# A nanobody against the OCT domain of Obg

The target was the OCT domain of the GTPase Obg from Clostridioides difficile. The binding site spanned helices, neighbouring strands and loops, mixing hydrophobic and polar side chains.

Target sequence: YRPELDIGTEEELSIDIEDGVYVVTGKALRRIMYSVNFDDMESLQYFQKAMESQGVFDRLREMGIEDGDVVKIYELEFEFYN

Starting nanobody, numbered sequentially rather than by an antibody scheme: EVQLVESGGGVVQPGGSLRLSCAASGFTFRNANMAWYRQAAGIERELIASILGGTLRLYVDSVKGRFTISRDNSENTMYLQMNSLRAEDTGLYYCARLRDDGDGKFYWGQGTLVTVSS

Nothing here was measured; every structure and outcome was predicted.

At the start, the binder's CDR2 loop formed backbone hydrogen bonds with target Glu79 and Tyr81, while CDR1 and CDR3 faced the helix carrying target Met41 and Gln45. Each round altered the current lead, the best binder so far, and was compared with it.

## Facing the target's Gln45 helix

Round 1 swapped asparagine 33 to glutamine and serine 50 to tyrosine, and was predicted to be about neutral for affinity. Binder residue 33 left target Gln45 to hydrogen-bond with Gln48, and the tyrosine met target Leu44. These new contacts brought no clear benefit, so the starting design stayed.

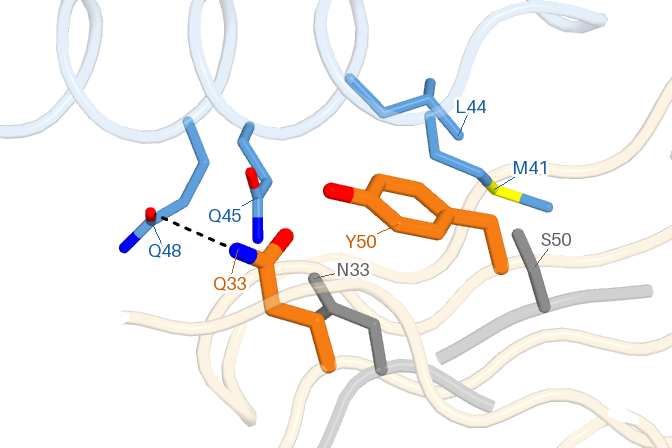
Asparagine 33 to glutamine and serine 50 to tyrosine, with old side chains gray, new ones orange, and target Met41, Leu44, Gln45 and Gln48 blue. Each close-up shows one of several predicted models, with close polar atoms joined by dashes; a bond that most other predictions lack is treated as absent in the text.

When round 2 changed asparagine 33 to aspartate and arginine 99 to serine, the nanobody was predicted to bind far better. The aspartate and the serine's backbone both hydrogen-bonded to target Gln45, while salt bridges to target Glu42 and Lys49 disappeared. Close hydrogen bonding may have suited this helix better than those charge pairs. Both swaps entered the current lead.

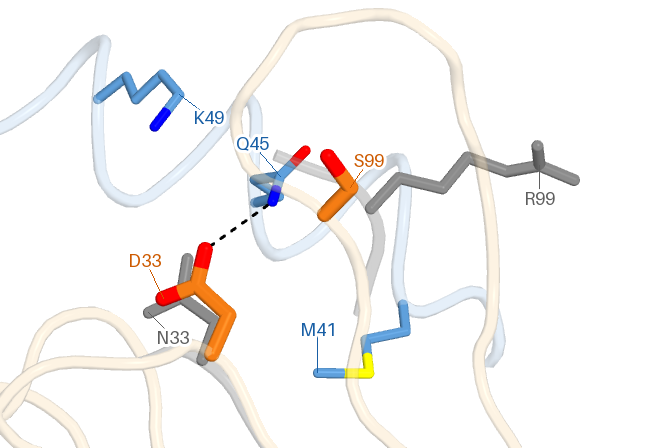
Asparagine 33 to aspartate and arginine 99 to serine near target Met41, Gln45 and Lys49, with the old binder overlaid on the new pose.

## Across the CDR loops

With leucine 56 to tryptophan and aspartate 100 to glutamine in round 3, the predicted hold loosened. The tryptophan reached target Met51 and Leu76 but lost Phe57, and binder Thr55 lost target Phe57 and Phe80. The glutamine made no lasting contact. The bulky ring may have displaced CDR2, though neither swap was tested alone.

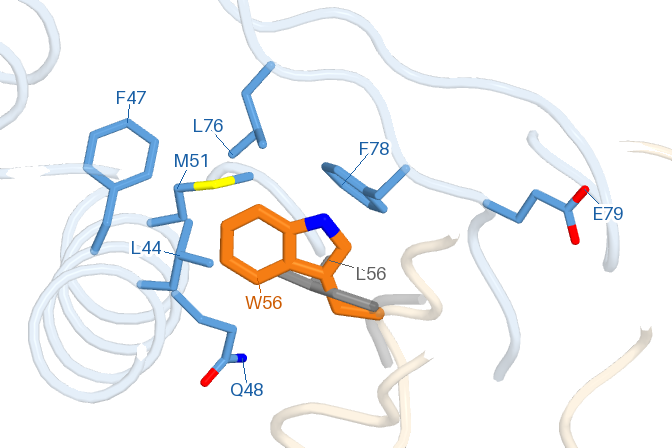
Leucine 56 to tryptophan among target Phe47, Gln48, Met51, Leu76 and Phe78.

Round 4's swap, aspartate 103 to serine, slightly enhanced predicted affinity and was kept. Neither residue at this CDR3 position touched the target consistently, so contacts did not explain the gain.

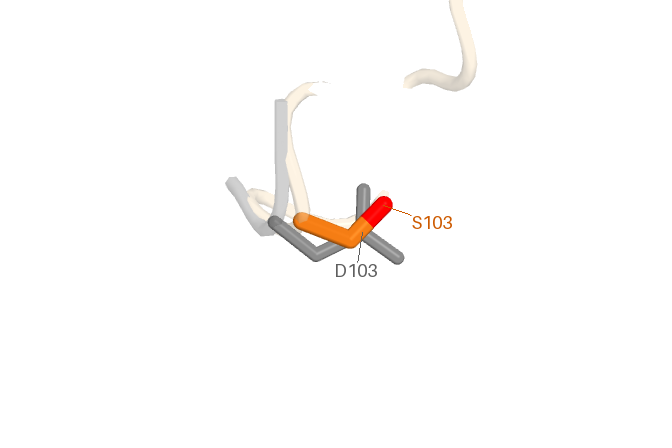
Aspartate 103 to serine, with no target residue near enough to draw.

When round 5 changed glycine 54 to serine and leucine 56 to alanine, the nanobody was expected to bind slightly worse. Binder residue 54 still only grazed the target. The alanine retained target Phe78 but lost Phe47, Gln48 and Phe57, suggesting that a methyl group was too small for this aromatic patch.

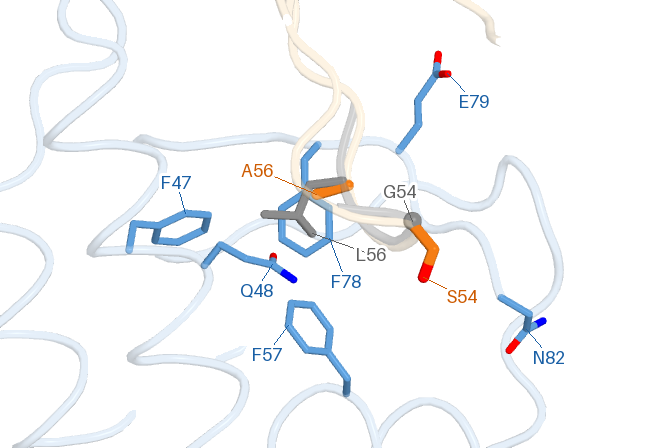
Glycine 54 to serine and leucine 56 to alanine, with target Phe47, Phe57, Phe78 and Asn82.

With aspartate 33 to asparagine in round 6, the modelled hold loosened. This reversal removed the side chain's hydrogen bond to target Gln45. The two residues are similar in size, so the charged carboxylate was probably the better acceptor for the glutamine's amide. The current lead kept Asp33.

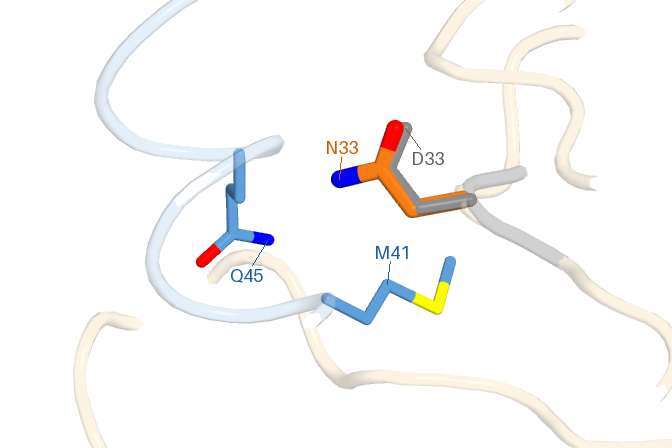
Aspartate 33 to asparagine beside target Met41 and Gln45.

Round 7's swaps, leucine 56 to isoleucine and phenylalanine 106 to leucine, slightly enhanced predicted affinity. The isoleucine preserved contact with target Phe47, Gln48, Phe57 and Phe78, while the new leucine in CDR3 kept target Met41 and released Glu42. Binder Leu52 also reached target Met41, and binder Thr55 traded contact with target Phe80 for a hydrogen bond to Gln48. Subtle repacking from either swap could have helped, and both were carried forward.

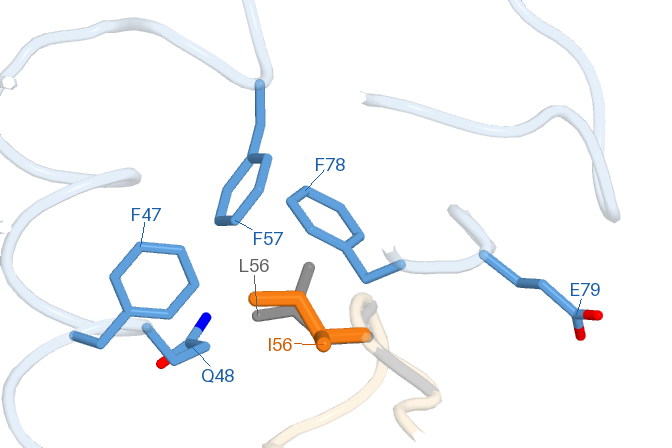
Leucine 56 to isoleucine against target Phe47, Gln48, Phe57 and Phe78.

## Along the target's strand and helices

When round 8 changed threonine 55 to arginine, the nanobody was predicted to bind worse. The arginine formed a salt bridge with target Glu52, but lost the hydrogen bond to Gln48 and approached target Arg61. Repulsion between the positive charges, along with reduced packing on target Met41, may have outweighed the bridge.

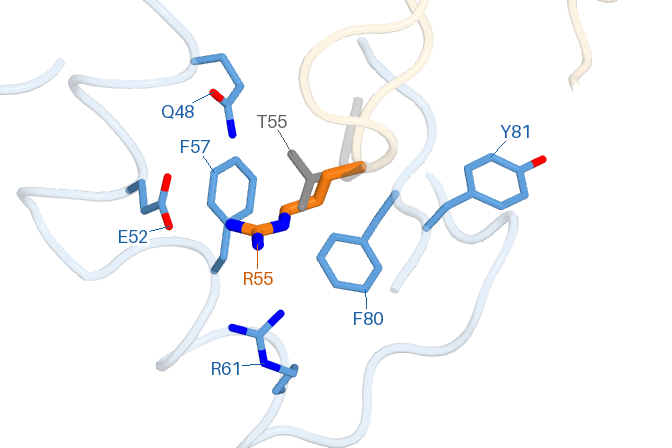
Threonine 55 to arginine near target Gln48, Glu52, Phe57 and Arg61.

With leucine 98 to tyrosine in round 9, the computed hold loosened. The tyrosine kept this CDR3 position's contacts and added a hydrogen bond to the backbone of target Glu42. However, binder Ala35 and Leu106 came away from target Met41, suggesting that the larger ring disturbed its neighbours.

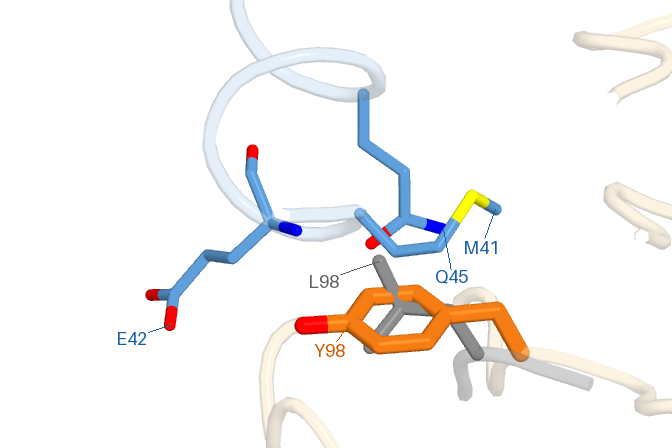
Leucine 98 to tyrosine beside target Met41, Glu42 and Gln45.

Round 10's swaps, glycine 54 to serine and leucine 58 to valine, were about neutral for predicted affinity and were not kept. The serine remained peripheral. The leucine had rested against target Leu44, Leu76 and Phe78, whereas the shorter valine only skimmed the strand. New contacts, including binder Tyr59 against target Glu79, may have compensated.

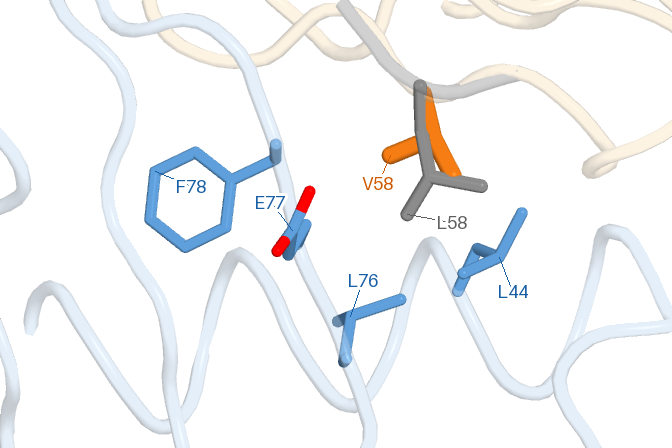
Leucine 58 to valine near target Leu44, Leu76, Glu77 and Phe78.

When round 11 changed leucine 98 to isoleucine and aspartate 100 to glycine, the nanobody was expected to bind about equally well. The isoleucine still covered target Met41, Glu42 and Gln45, and binder residue 100 remained marginal. A hydrophobic side chain of the same size apparently sufficed, and the current lead stood.

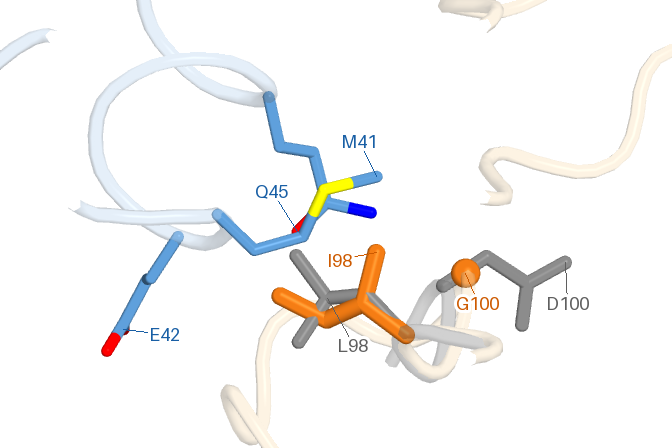
Leucine 98 to isoleucine and aspartate 100 to glycine, with target Met41, Glu42 and Gln45.

Round 12's swap, arginine 57 to lysine, reduced predicted affinity. The lysine preserved the positive charge, the backbone bond to target Glu79 and the contact with Tyr81. Other binder residues gained contacts with that tyrosine, but binder Leu52 and Leu106 left target Met41, perhaps reflecting an unfavorable shift toward the strand.

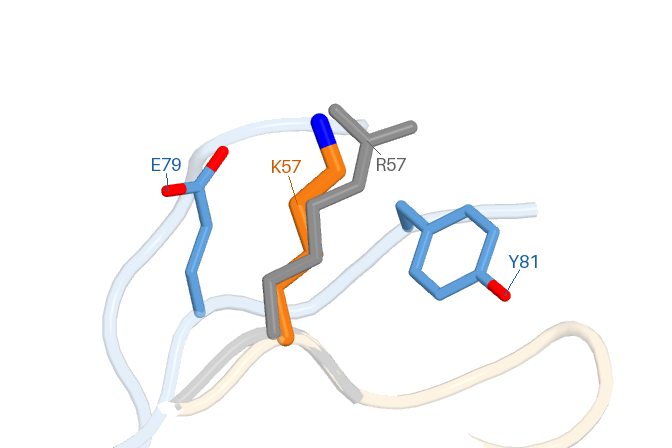
Arginine 57 to lysine beside target Glu79 and Tyr81.

## Around the target's aromatic patch and Met41

With alanine 35 to tryptophan and isoleucine 56 to aspartate in round 13, the predicted hold loosened greatly. No reliable pose emerged, so any explanation was tentative. Tryptophan may have been too large for the alanine's place against target Met41, and burying a carboxylate among phenylalanines is generally costly.

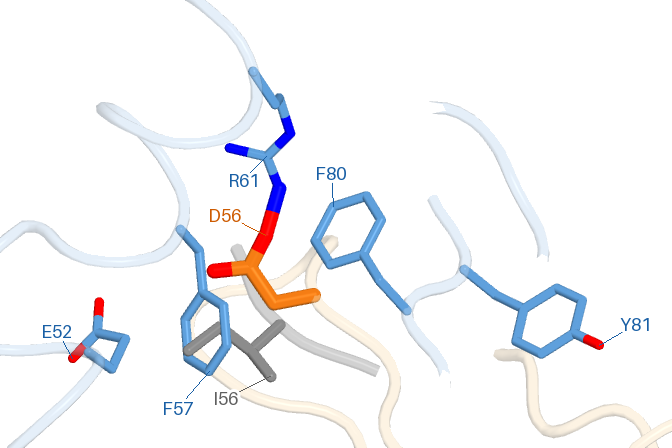
Isoleucine 56 to aspartate, with the old binder overlaid on the new pose near target Glu52, Phe57, Arg61 and Phe80.

Round 14's swap, glycine 54 to serine alone, was about neutral for predicted affinity and was not kept. Both residues merely brushed target Tyr81 and Asn82. This made the alanine the likelier cause of round 5's slight loss.

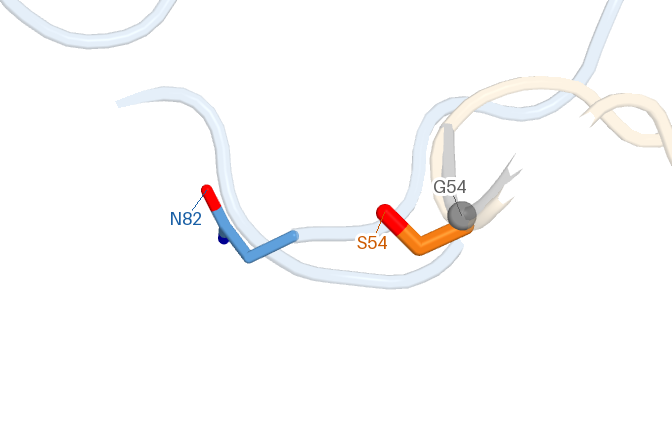
Glycine 54 to serine near target Asn82.

When round 15 changed isoleucine 56 to leucine and leucine 98 to tyrosine, the nanobody was predicted to bind far worse. Both positions kept their partners, and the tyrosine hydrogen-bonded to target Glu42. Yet binder Ser99 and Thr55 lost their hydrogen bonds to target Gln45 and Gln48, respectively. The serine's bond had survived the tyrosine alone, so its loss may help explain the larger drop.

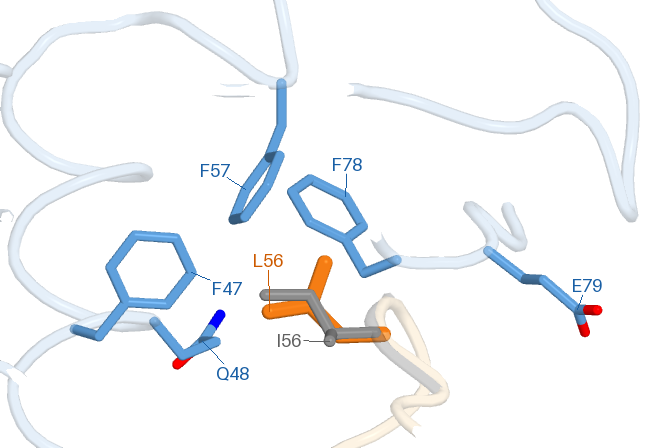
Isoleucine 56 to leucine among target Phe47, Gln48, Phe57 and Phe78.

## Beside the target's Tyr81 and Gln45

With arginine 57 to isoleucine in round 16, the modelled hold loosened. The backbone bond to target Glu79 and the contact with Tyr81 persisted, but binder Leu52 left target Met41 and binder Thr55 lost its bond to target Gln48. Together with the lysine result, this suggested that arginine helped position CDR2 through more than charge.

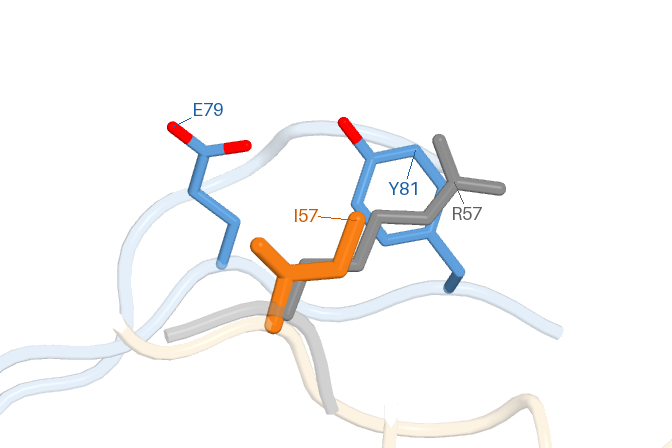
Arginine 57 to isoleucine beside target Glu79 and Tyr81.

Round 17's swaps, leucine 98 to threonine and serine 99 to threonine, reduced predicted affinity. Binder Thr98 gained a hydrogen bond to target Gln45 but lost Glu42, while binder Thr99 preserved the backbone bond. The hydrogen bond from binder Thr55 to target Gln48 also disappeared. Losing leucine's hydrophobic bulk may have mattered, though the swaps were not separated.

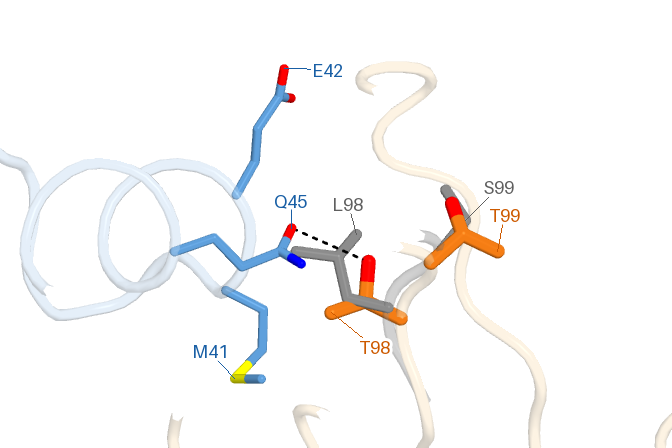
Leucine 98 to threonine and serine 99 to threonine against target Met41, Glu42 and Gln45.

## The whole interface

The best design came from round 7 and was predicted to bind far better than the start. It carried Asp33, Ile56, Ser99, Ser103 and Leu106.

Final sequence: EVQLVESGGGVVQPGGSLRLSCAASGFTFRNADMAWYRQAAGIERELIASILGGTIRLYVDSVKGRFTISRDNSENTMYLQMNSLRAEDTGLYYCARLSDDGSGKLYWGQGTLVTVSS

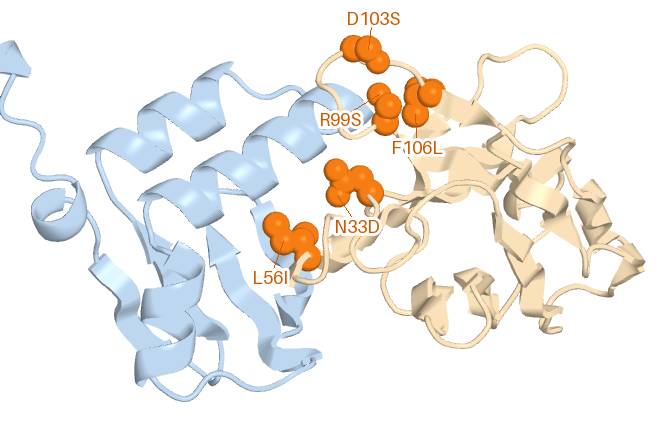
The final complex, with the target pale blue, the binder pale orange and side chains that differ from the start as orange spheres.

Along the helix, the predictions favored hydrogen bonds to target Gln45 from binder Asp33 and the backbone of Ser99, with binder Ala35, Leu52, Leu98 and Leu106 gathered around target Met41. In CDR2, they favored a medium aliphatic side chain at position 56 against target Phe47, Phe57 and Phe78, flanked by binder Thr55 and Arg57 pairing with the strand's backbone. Binder positions 54, 58 and 100 appeared to tolerate the small replacements tried.

The predictions disfavored arginine at binder position 55, lysine or isoleucine at 57, and tyrosine at 98. Paired swaps argued less firmly against a tiny, bulky or charged residue at 56, a large one at 35 and a small polar one at 98. An added hydrogen bond or salt bridge generally did not improve predicted binding when the surrounding contacts gave way.